# Mutating a minibinder against a DUF2513 domain-containing protein

The target is a DUF2513 domain-containing protein from Hyphomicrobiales.

Target sequence: MKRDMDLVRKILIAIENSVDDEPGTIDLPHDDYNDVTVFQHVRLMHEGNLIHAVEGRGFDKSAPWYPHSLTWHGHDFLDAVRDDAIWARVRMREKESGYTLPLEGLYQLAIFELNNKLGLIGG

Starting minibinder: SEHEAEIERLLAEARDSPDYIPMRYILNRFRKLARKAKTGGEAARRAADEYYEENATSPRMRRLMLLARADIEAQ

Predicted starting complex, target first:
């Protein structure tokens, strides 16, 4: 399964929007993505140290995974990519490049786009 | 409500369980499905029923989910 970075961003936002890190209040995007896809991304984000999460009772590779908080690194990444306009430009530039950027690459591109938007680059 | 109070009591009993976080998620997602089922058509009711069948796998989880649905239907 290829990582969907738009889903990763949505999960980070959902965790940040939850009330006082209560896991039951995190609204995962089950309406927009099938459950297996959502849970596999939570697992990958946990393995990648973006979030803290727990494995639920599961079947093979479809075991449910439940986030409960952002790590420090998860917060840093989300701060860079939270803005919809910034994220859209980051994803467009990635597509135009023909490359799939790693997490750090997406982060650095987001910082560049933010600085450009604020007029801090150039001239 | 009486249902909410019993739900909180049952959750408090399970606070130290490794299943606590999954139970909170399952219960809250079921509440959303049950609210949709209360005002929705057959598809919404089926979705709630299917979620119950998939996740009511222990006596505590079954009781929590039944209490949550009863609470929503009473309102």
């Amino acid at each position: 399964m290829k990582r969907d970075m738009d889903l990763v961003r949505k999960i980070l936002i959902a965790i940040e929007n939850s009330v006082d890190d209560e896991p039951g209040t995190i609204d995962l995007p089950h309406d927009d993505y099938n459950d297996v896809t959502v849970f596999q991304h939570v697992r990958l984000m946990h393995e990648g140290n973006l979030i803290h999460a727990v494995e639920g009772r599961g079947f093979d590779k479809s075991a449910p995974w439940y986030p409960h908080s952002l790590t420090w690194h998860g917060h840093d990444f989300l701060d860079a990519v939270r803005d919809d306009a910034i994220w859209a430009r980051v994803r467009m530039r990635e597509k135009e490049s023909g490359y799939t950027l790693p997490l750090e690459g997406l982060y650095q591109l987001a910082i560049f786009e933010l600085n450009n938007k604020l007029g801090l680059i150039g001239g | 409500s009486e249902h909410e109070a019993e739900i909180e009591r049952l959750l408090a009993e399970a606070r130290d369980s490794p299943d606590y976080i999954p139970m909170r998620y399952i219960l809250n997602r079921f509440r959303k499905l049950a609210r949709k089922a209360k005002t929705g058509g057959e598809a919404a009711r089926r979705a709630a029923d299917e979620y119950y069948e998939e996740n009511a796998t222990s006596p505590r989880m079954r009781r929590l989910m039944l209490l949550a649905r009863a609470d929503i239907e009473a309102q």

All structures and binding changes described here are computational predictions, with nothing measured in the lab.

## 1. P22->D

P22->D, in the binder's second helix, is predicted to boost binding. Proline only packs against the target's V54 and Y66. With aspartate the pose shifts: the new residue nestles against target G56, R57, F59 and Y66, and hydrogen-bonds to Y66 and the backbone of R57 and G58. A small carboxylate can accept hydrogen bonds from a loop's exposed amides, which probably explains the gain. This variant becomes the reference, the design that further mutations are made on and compared with.

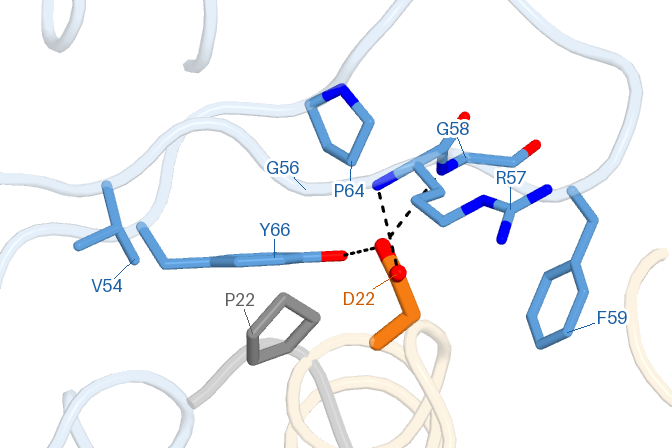
P22->D beside target R57, G58, F59 and Y66, with the old side chain gray, the new one orange and the target's residues blue. Only one of the repeated predictions is pictured each time, with dashes for its possible hydrogen bonds; only those that persist from model to model count as bonds in the text.

## 2. R29->L

The modelled interaction gets weaker with R29->L, also in helix 2. Leucine still rests against the target's H30, but it cannot replace arginine's salt bridge to target D35. Packing alone appears insufficient here, and R29 stays.

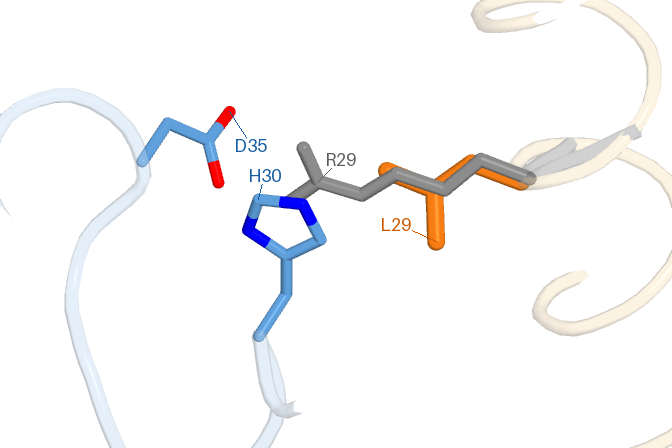
R29->L with target H30 and D35.

## 3. N28->R + A34->V

Together, these helix 2 mutations are predicted to boost binding. The binder's asparagine hydrogen-bonds to the backbone of target G24. Arginine instead bonds to the backbone of target T25, packs against that residue and forms a salt bridge with D27. Neither alanine nor valine at binder position 34 keeps steady contact with the target. Arginine's reach and charge are the likelier cause, though it is not tested alone. Both mutations enter the reference.

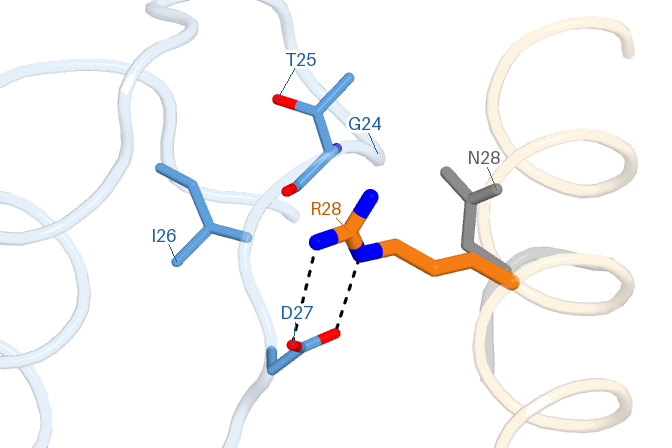
N28->R with target G24, T25, I26 and D27.

## 4. D22->F + K32->R

This pair sharply weakens the modelled interaction, and the binder can no longer be placed reliably. Phenylalanine is bulky and cannot make the side-chain hydrogen bonds that aspartate offers around target R57 and Y66. Farther along helix 2, arginine preserves the charge that lysine pairs with target D27, so suspicion falls mainly on binder position 22. The reference is unchanged.

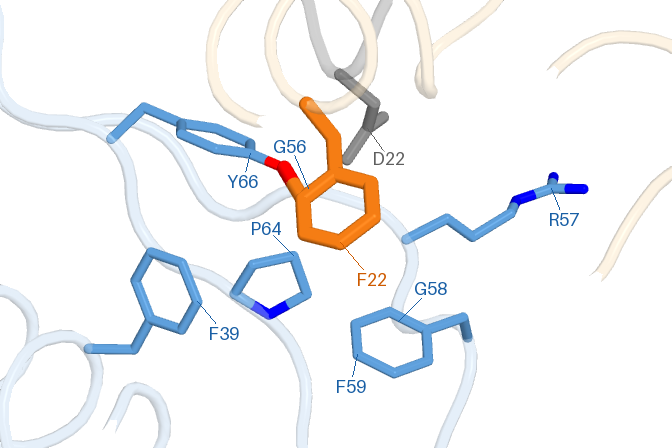
D22->F with target G56, R57, G58, F59 and Y66.

## 5. D19->R + R29->E

D19->R + R29->E is predicted to diminish binding severely, leaving no trustworthy pose. In the reference, binder D19 lies against the target's R57, while binder R29 pairs with the target's D35. Each reversal would bring like charges together, so either or both could be responsible. Neither is kept.

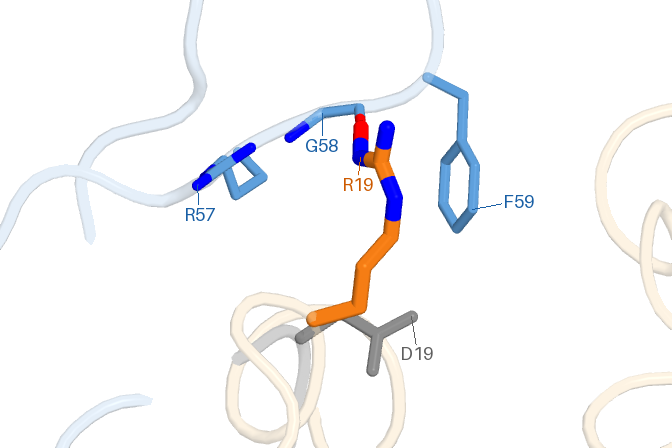
D19->R with target R57, G58 and F59.

## 6. R28->H + K32->Y

With these two mutations, the modelled interaction gets weaker. Histidine preserves arginine's packing and backbone hydrogen bond at target T25, but offers D27 only a hydrogen bond. Tyrosine gives up lysine's salt bridge to D27 and instead packs against and hydrogen-bonds to target D31. The acidic D27 is left without its charged partners, a plausible reason for the decline. The reference stands.

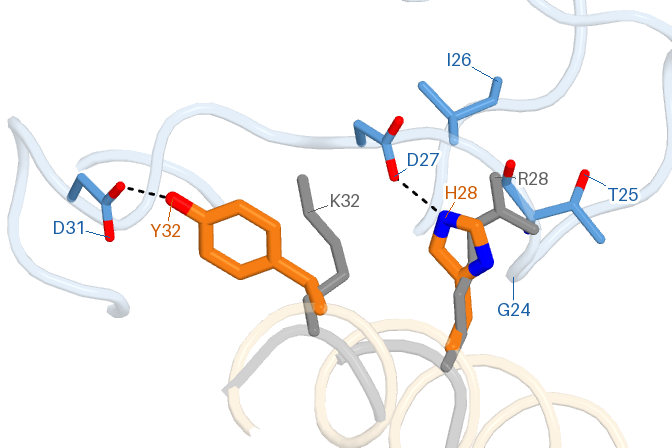
R28->H + K32->Y with target T25, D27 and D31.

## 7. D22->P

Restoring the original proline is predicted to diminish binding greatly. It touches only the target's Y66, and the hydrogen bonds to Y66 and the R57 backbone disappear. Nearby, binder Y25 loses its hydrogen bond to target H30. As a single mutation, this is good evidence that aspartate anchors the modelled interface, and D22 is retained.

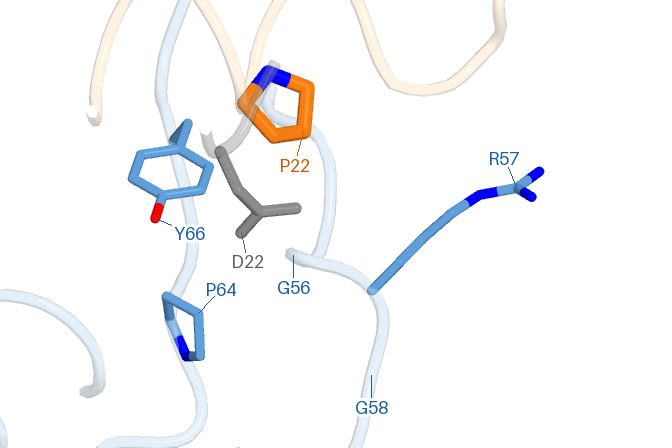
D22->P with target G56, R57, G58 and Y66.

## 8. D19->Q + Y25->N

The modelled interaction becomes far weaker, with no dependable placement of the binder. In the reference, binder Y25 fits among the target's G24, L28, H30, F39 and Y66 and hydrogen-bonds to H30. Asparagine is probably too small and polar to fill that space. Glutamine at binder position 19 also removes a negative charge beside target R57, so the blame cannot be divided. Both mutations are dropped.

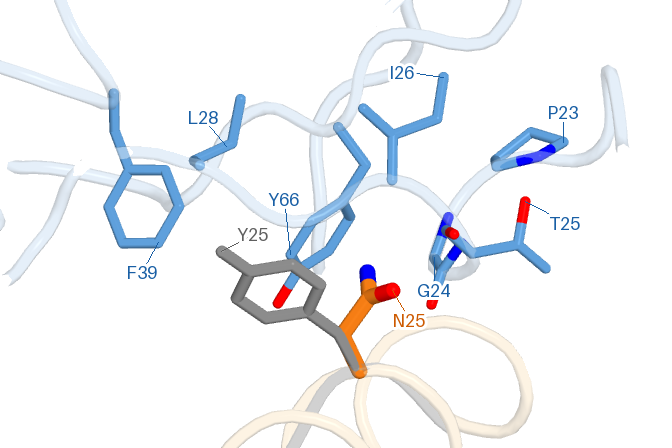
Y25->N, laid onto the earlier design's pose, with target G24, L28, F39 and Y66.

## 9. R24->V + R28->K

Shortening these two helix 2 arginines is predicted to diminish binding. Valine loses the salt bridge to target E22 and only grazes G24 and T25. Lysine still packs against target T25, but makes neither the backbone hydrogen bond there nor the salt bridge to D27. Positive charge alone thus seems unable to reproduce the contacts of arginine's branched tip, although the two effects are not separated. The reference keeps both arginines.

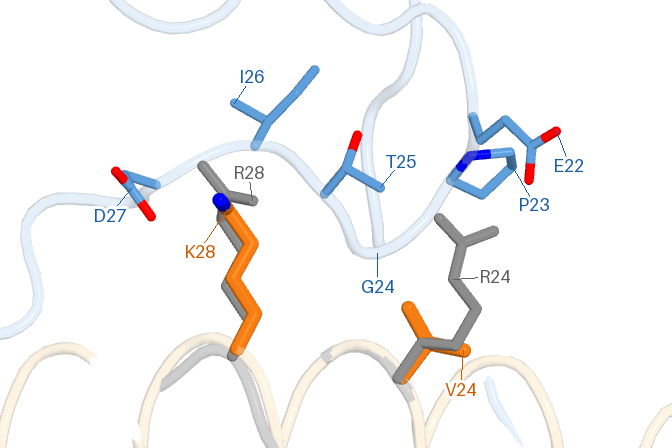
R24->V + R28->K with target E22, G24, T25 and D27.

## 10. I21->F + K36->R

This combination, at opposite ends of the helix 2 binding face, weakens the modelled interaction. Phenylalanine keeps isoleucine's contacts with target P23 and Y66 and adds V54. Arginine maintains lysine's salt bridge to target D31, while binder K32 loses its bridge to D27. These contacts do not clearly explain the decline, and the variant is set aside.

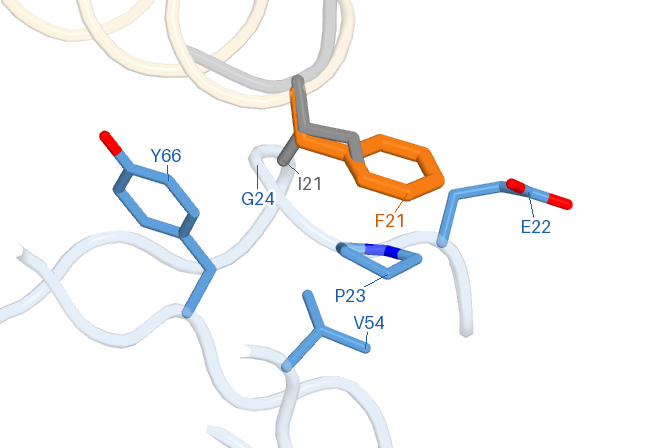
I21->F with target P23, V54 and Y66.

## 11. R28->W + K36->E

A large drop in binding is predicted for R28->W + K36->E. Tryptophan lies across the target's T25, I26 and D27, but lacks arginine's hydrogen bond and salt bridge. Glutamate replaces the attraction to target D31 with a like charge close by. Added surface contact apparently cannot make up for poor charge matching along this acidic loop, and neither mutation carries forward.

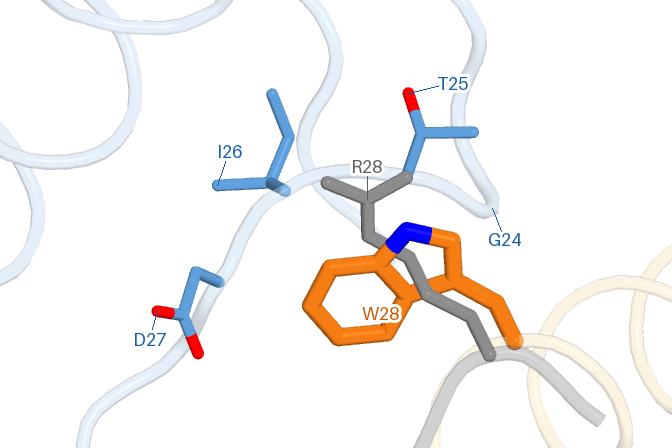
R28->W with target T25, I26 and D27.

## 12. T57->V + R60->V

The modelled interaction gets stronger with these two valines. The binder's T57, in a loop, has no steady target contact, whereas the similarly sized but nonpolar valine packs against target F59. Binder position 60, in helix 4, has no lasting contact before or after. Elsewhere, the backbone of binder E54 gains a hydrogen bond to target K61, and binder D19 forms a salt bridge with target R57. Covering the F59 ring may help, though neither valine is tested alone. This variant is the new reference.

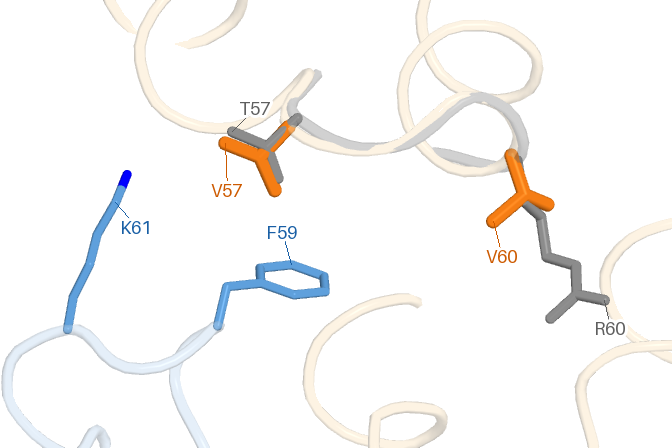
T57->V + R60->V with target F59 and K61.

## 13. R24->K + I26->T

These helix 2 mutations are predicted to boost binding further. Lysine gives up arginine's salt bridge to target E22 and merely brushes the surrounding loop. Threonine packs against target F59, as isoleucine does, and binder M23 now reaches that ring too. Meanwhile, binder K32 loses its bridge to target D27. The contacts offer no clear explanation, though a better fit around F59 is possible, and both lost bridges look dispensable in this setting. The reference takes on both mutations.

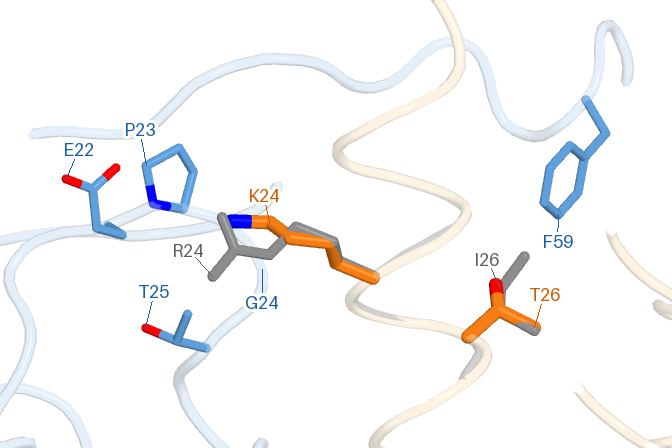
R24->K + I26->T with target E22, G24, T25 and F59.

## 14. I21->T

Predicted binding is essentially unchanged by I21->T. Threonine touches the target's P23 and Y66 just as isoleucine does, suggesting that this site tolerates a smaller, more polar branched side chain. With no clear gain, the reference keeps I21.

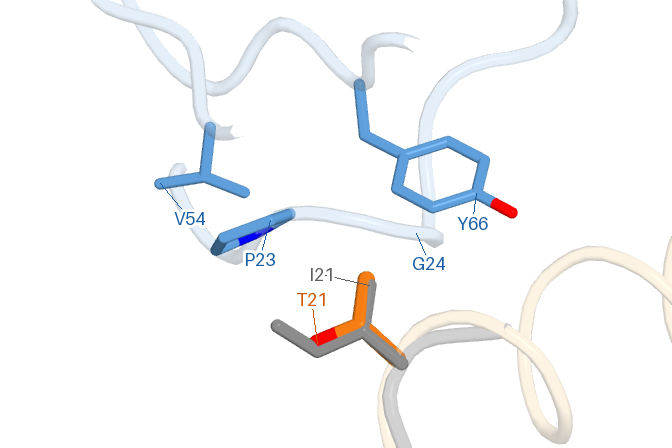
I21->T with target P23, V54 and Y66.

## 15. I21->V + R28->S

Here the modelled interaction gets weaker. Valine preserves the packing against target P23 and Y66. Serine, however, only skims target G24, forfeiting all of arginine's contacts with T25 and D27. Since binder position 21 tolerates threonine, which is close to valine in shape, the loss probably comes from position 28. The reference remains as it is.

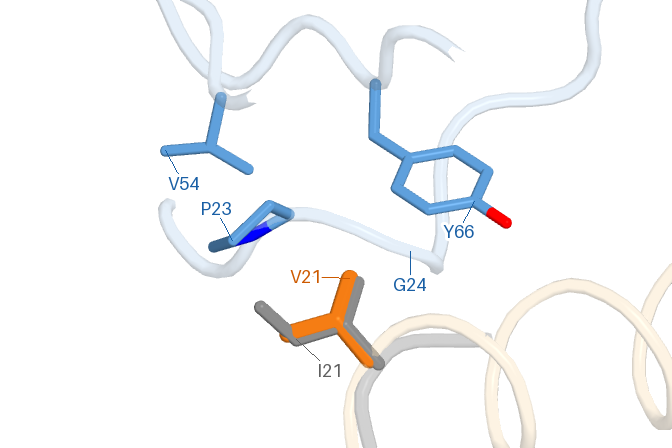
I21->V with target P23, V54 and Y66.

## 16. D22->Y + R29->A

D22->Y + R29->A is predicted to diminish binding drastically, and no credible pose emerges. Tyrosine puts a large ring where aspartate hydrogen-bonds to target Y66 and the backbone of R57 and G58. Alanine removes the salt bridge to target D35 and is much shorter than the arginine that lies against H30. Replacing either binder residue alone is unfavorable in earlier variants, so both changes may contribute. Neither is adopted.

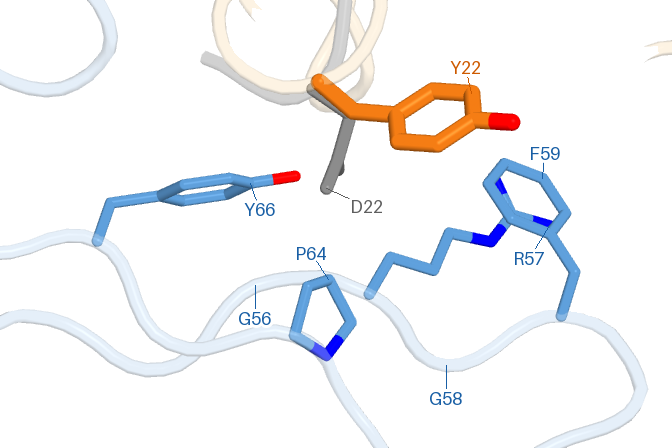
D22->Y with target G56, R57, G58, F59 and Y66.

## The best design

Variant 13 is the best overall, with a confidently modelled interface and predicted binding far stronger than at the start. It carries P22->D + R24->K + I26->T + N28->R + A34->V + T57->V + R60->V.

Final sequence: SEHEAEIERLLAEARDSPDYIDMKYTLRRFRKLVRKAKTGGEAARRAADEYYEENAVSPVMRRLMLLARADIEAQ

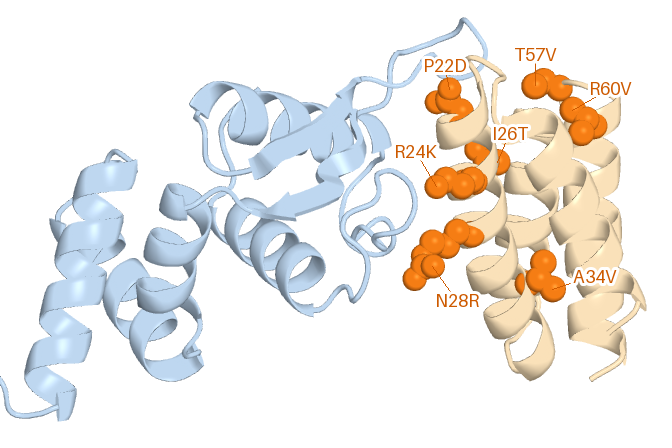
The whole final complex, with the target pale blue, the binder pale orange and side chains that differ from the start as orange spheres.

## What this target wants from a binder

The predictions favor an interface carried mainly by helix 2. The clearest preference is for aspartate at binder position 22, hydrogen-bonding to target Y66 and the R57–G58 backbone. Arginine is favored at binder position 29, facing target D35, and at 28, where it engages both the target's T25 backbone and D27.

Paired mutations give less direct support for a large aromatic side chain at binder position 25, against target L28, H30, F39 and Y66. They also point to a negative charge at binder position 19, near target R57, and a positive one at 36, near target D31.

The target's F59 appears to suit a rim of mostly nonpolar contacts, including binder M23, T26, V57 and M61. Binder position 21 accepts isoleucine or threonine, and the salt bridges from positions 24 and 32 seem optional.

The predictions argue against proline or aromatic rings at binder position 22, shrinking Y25, trading away the arginines at 28 and 29, and placing like charges beside the target's D31, D35 or R57.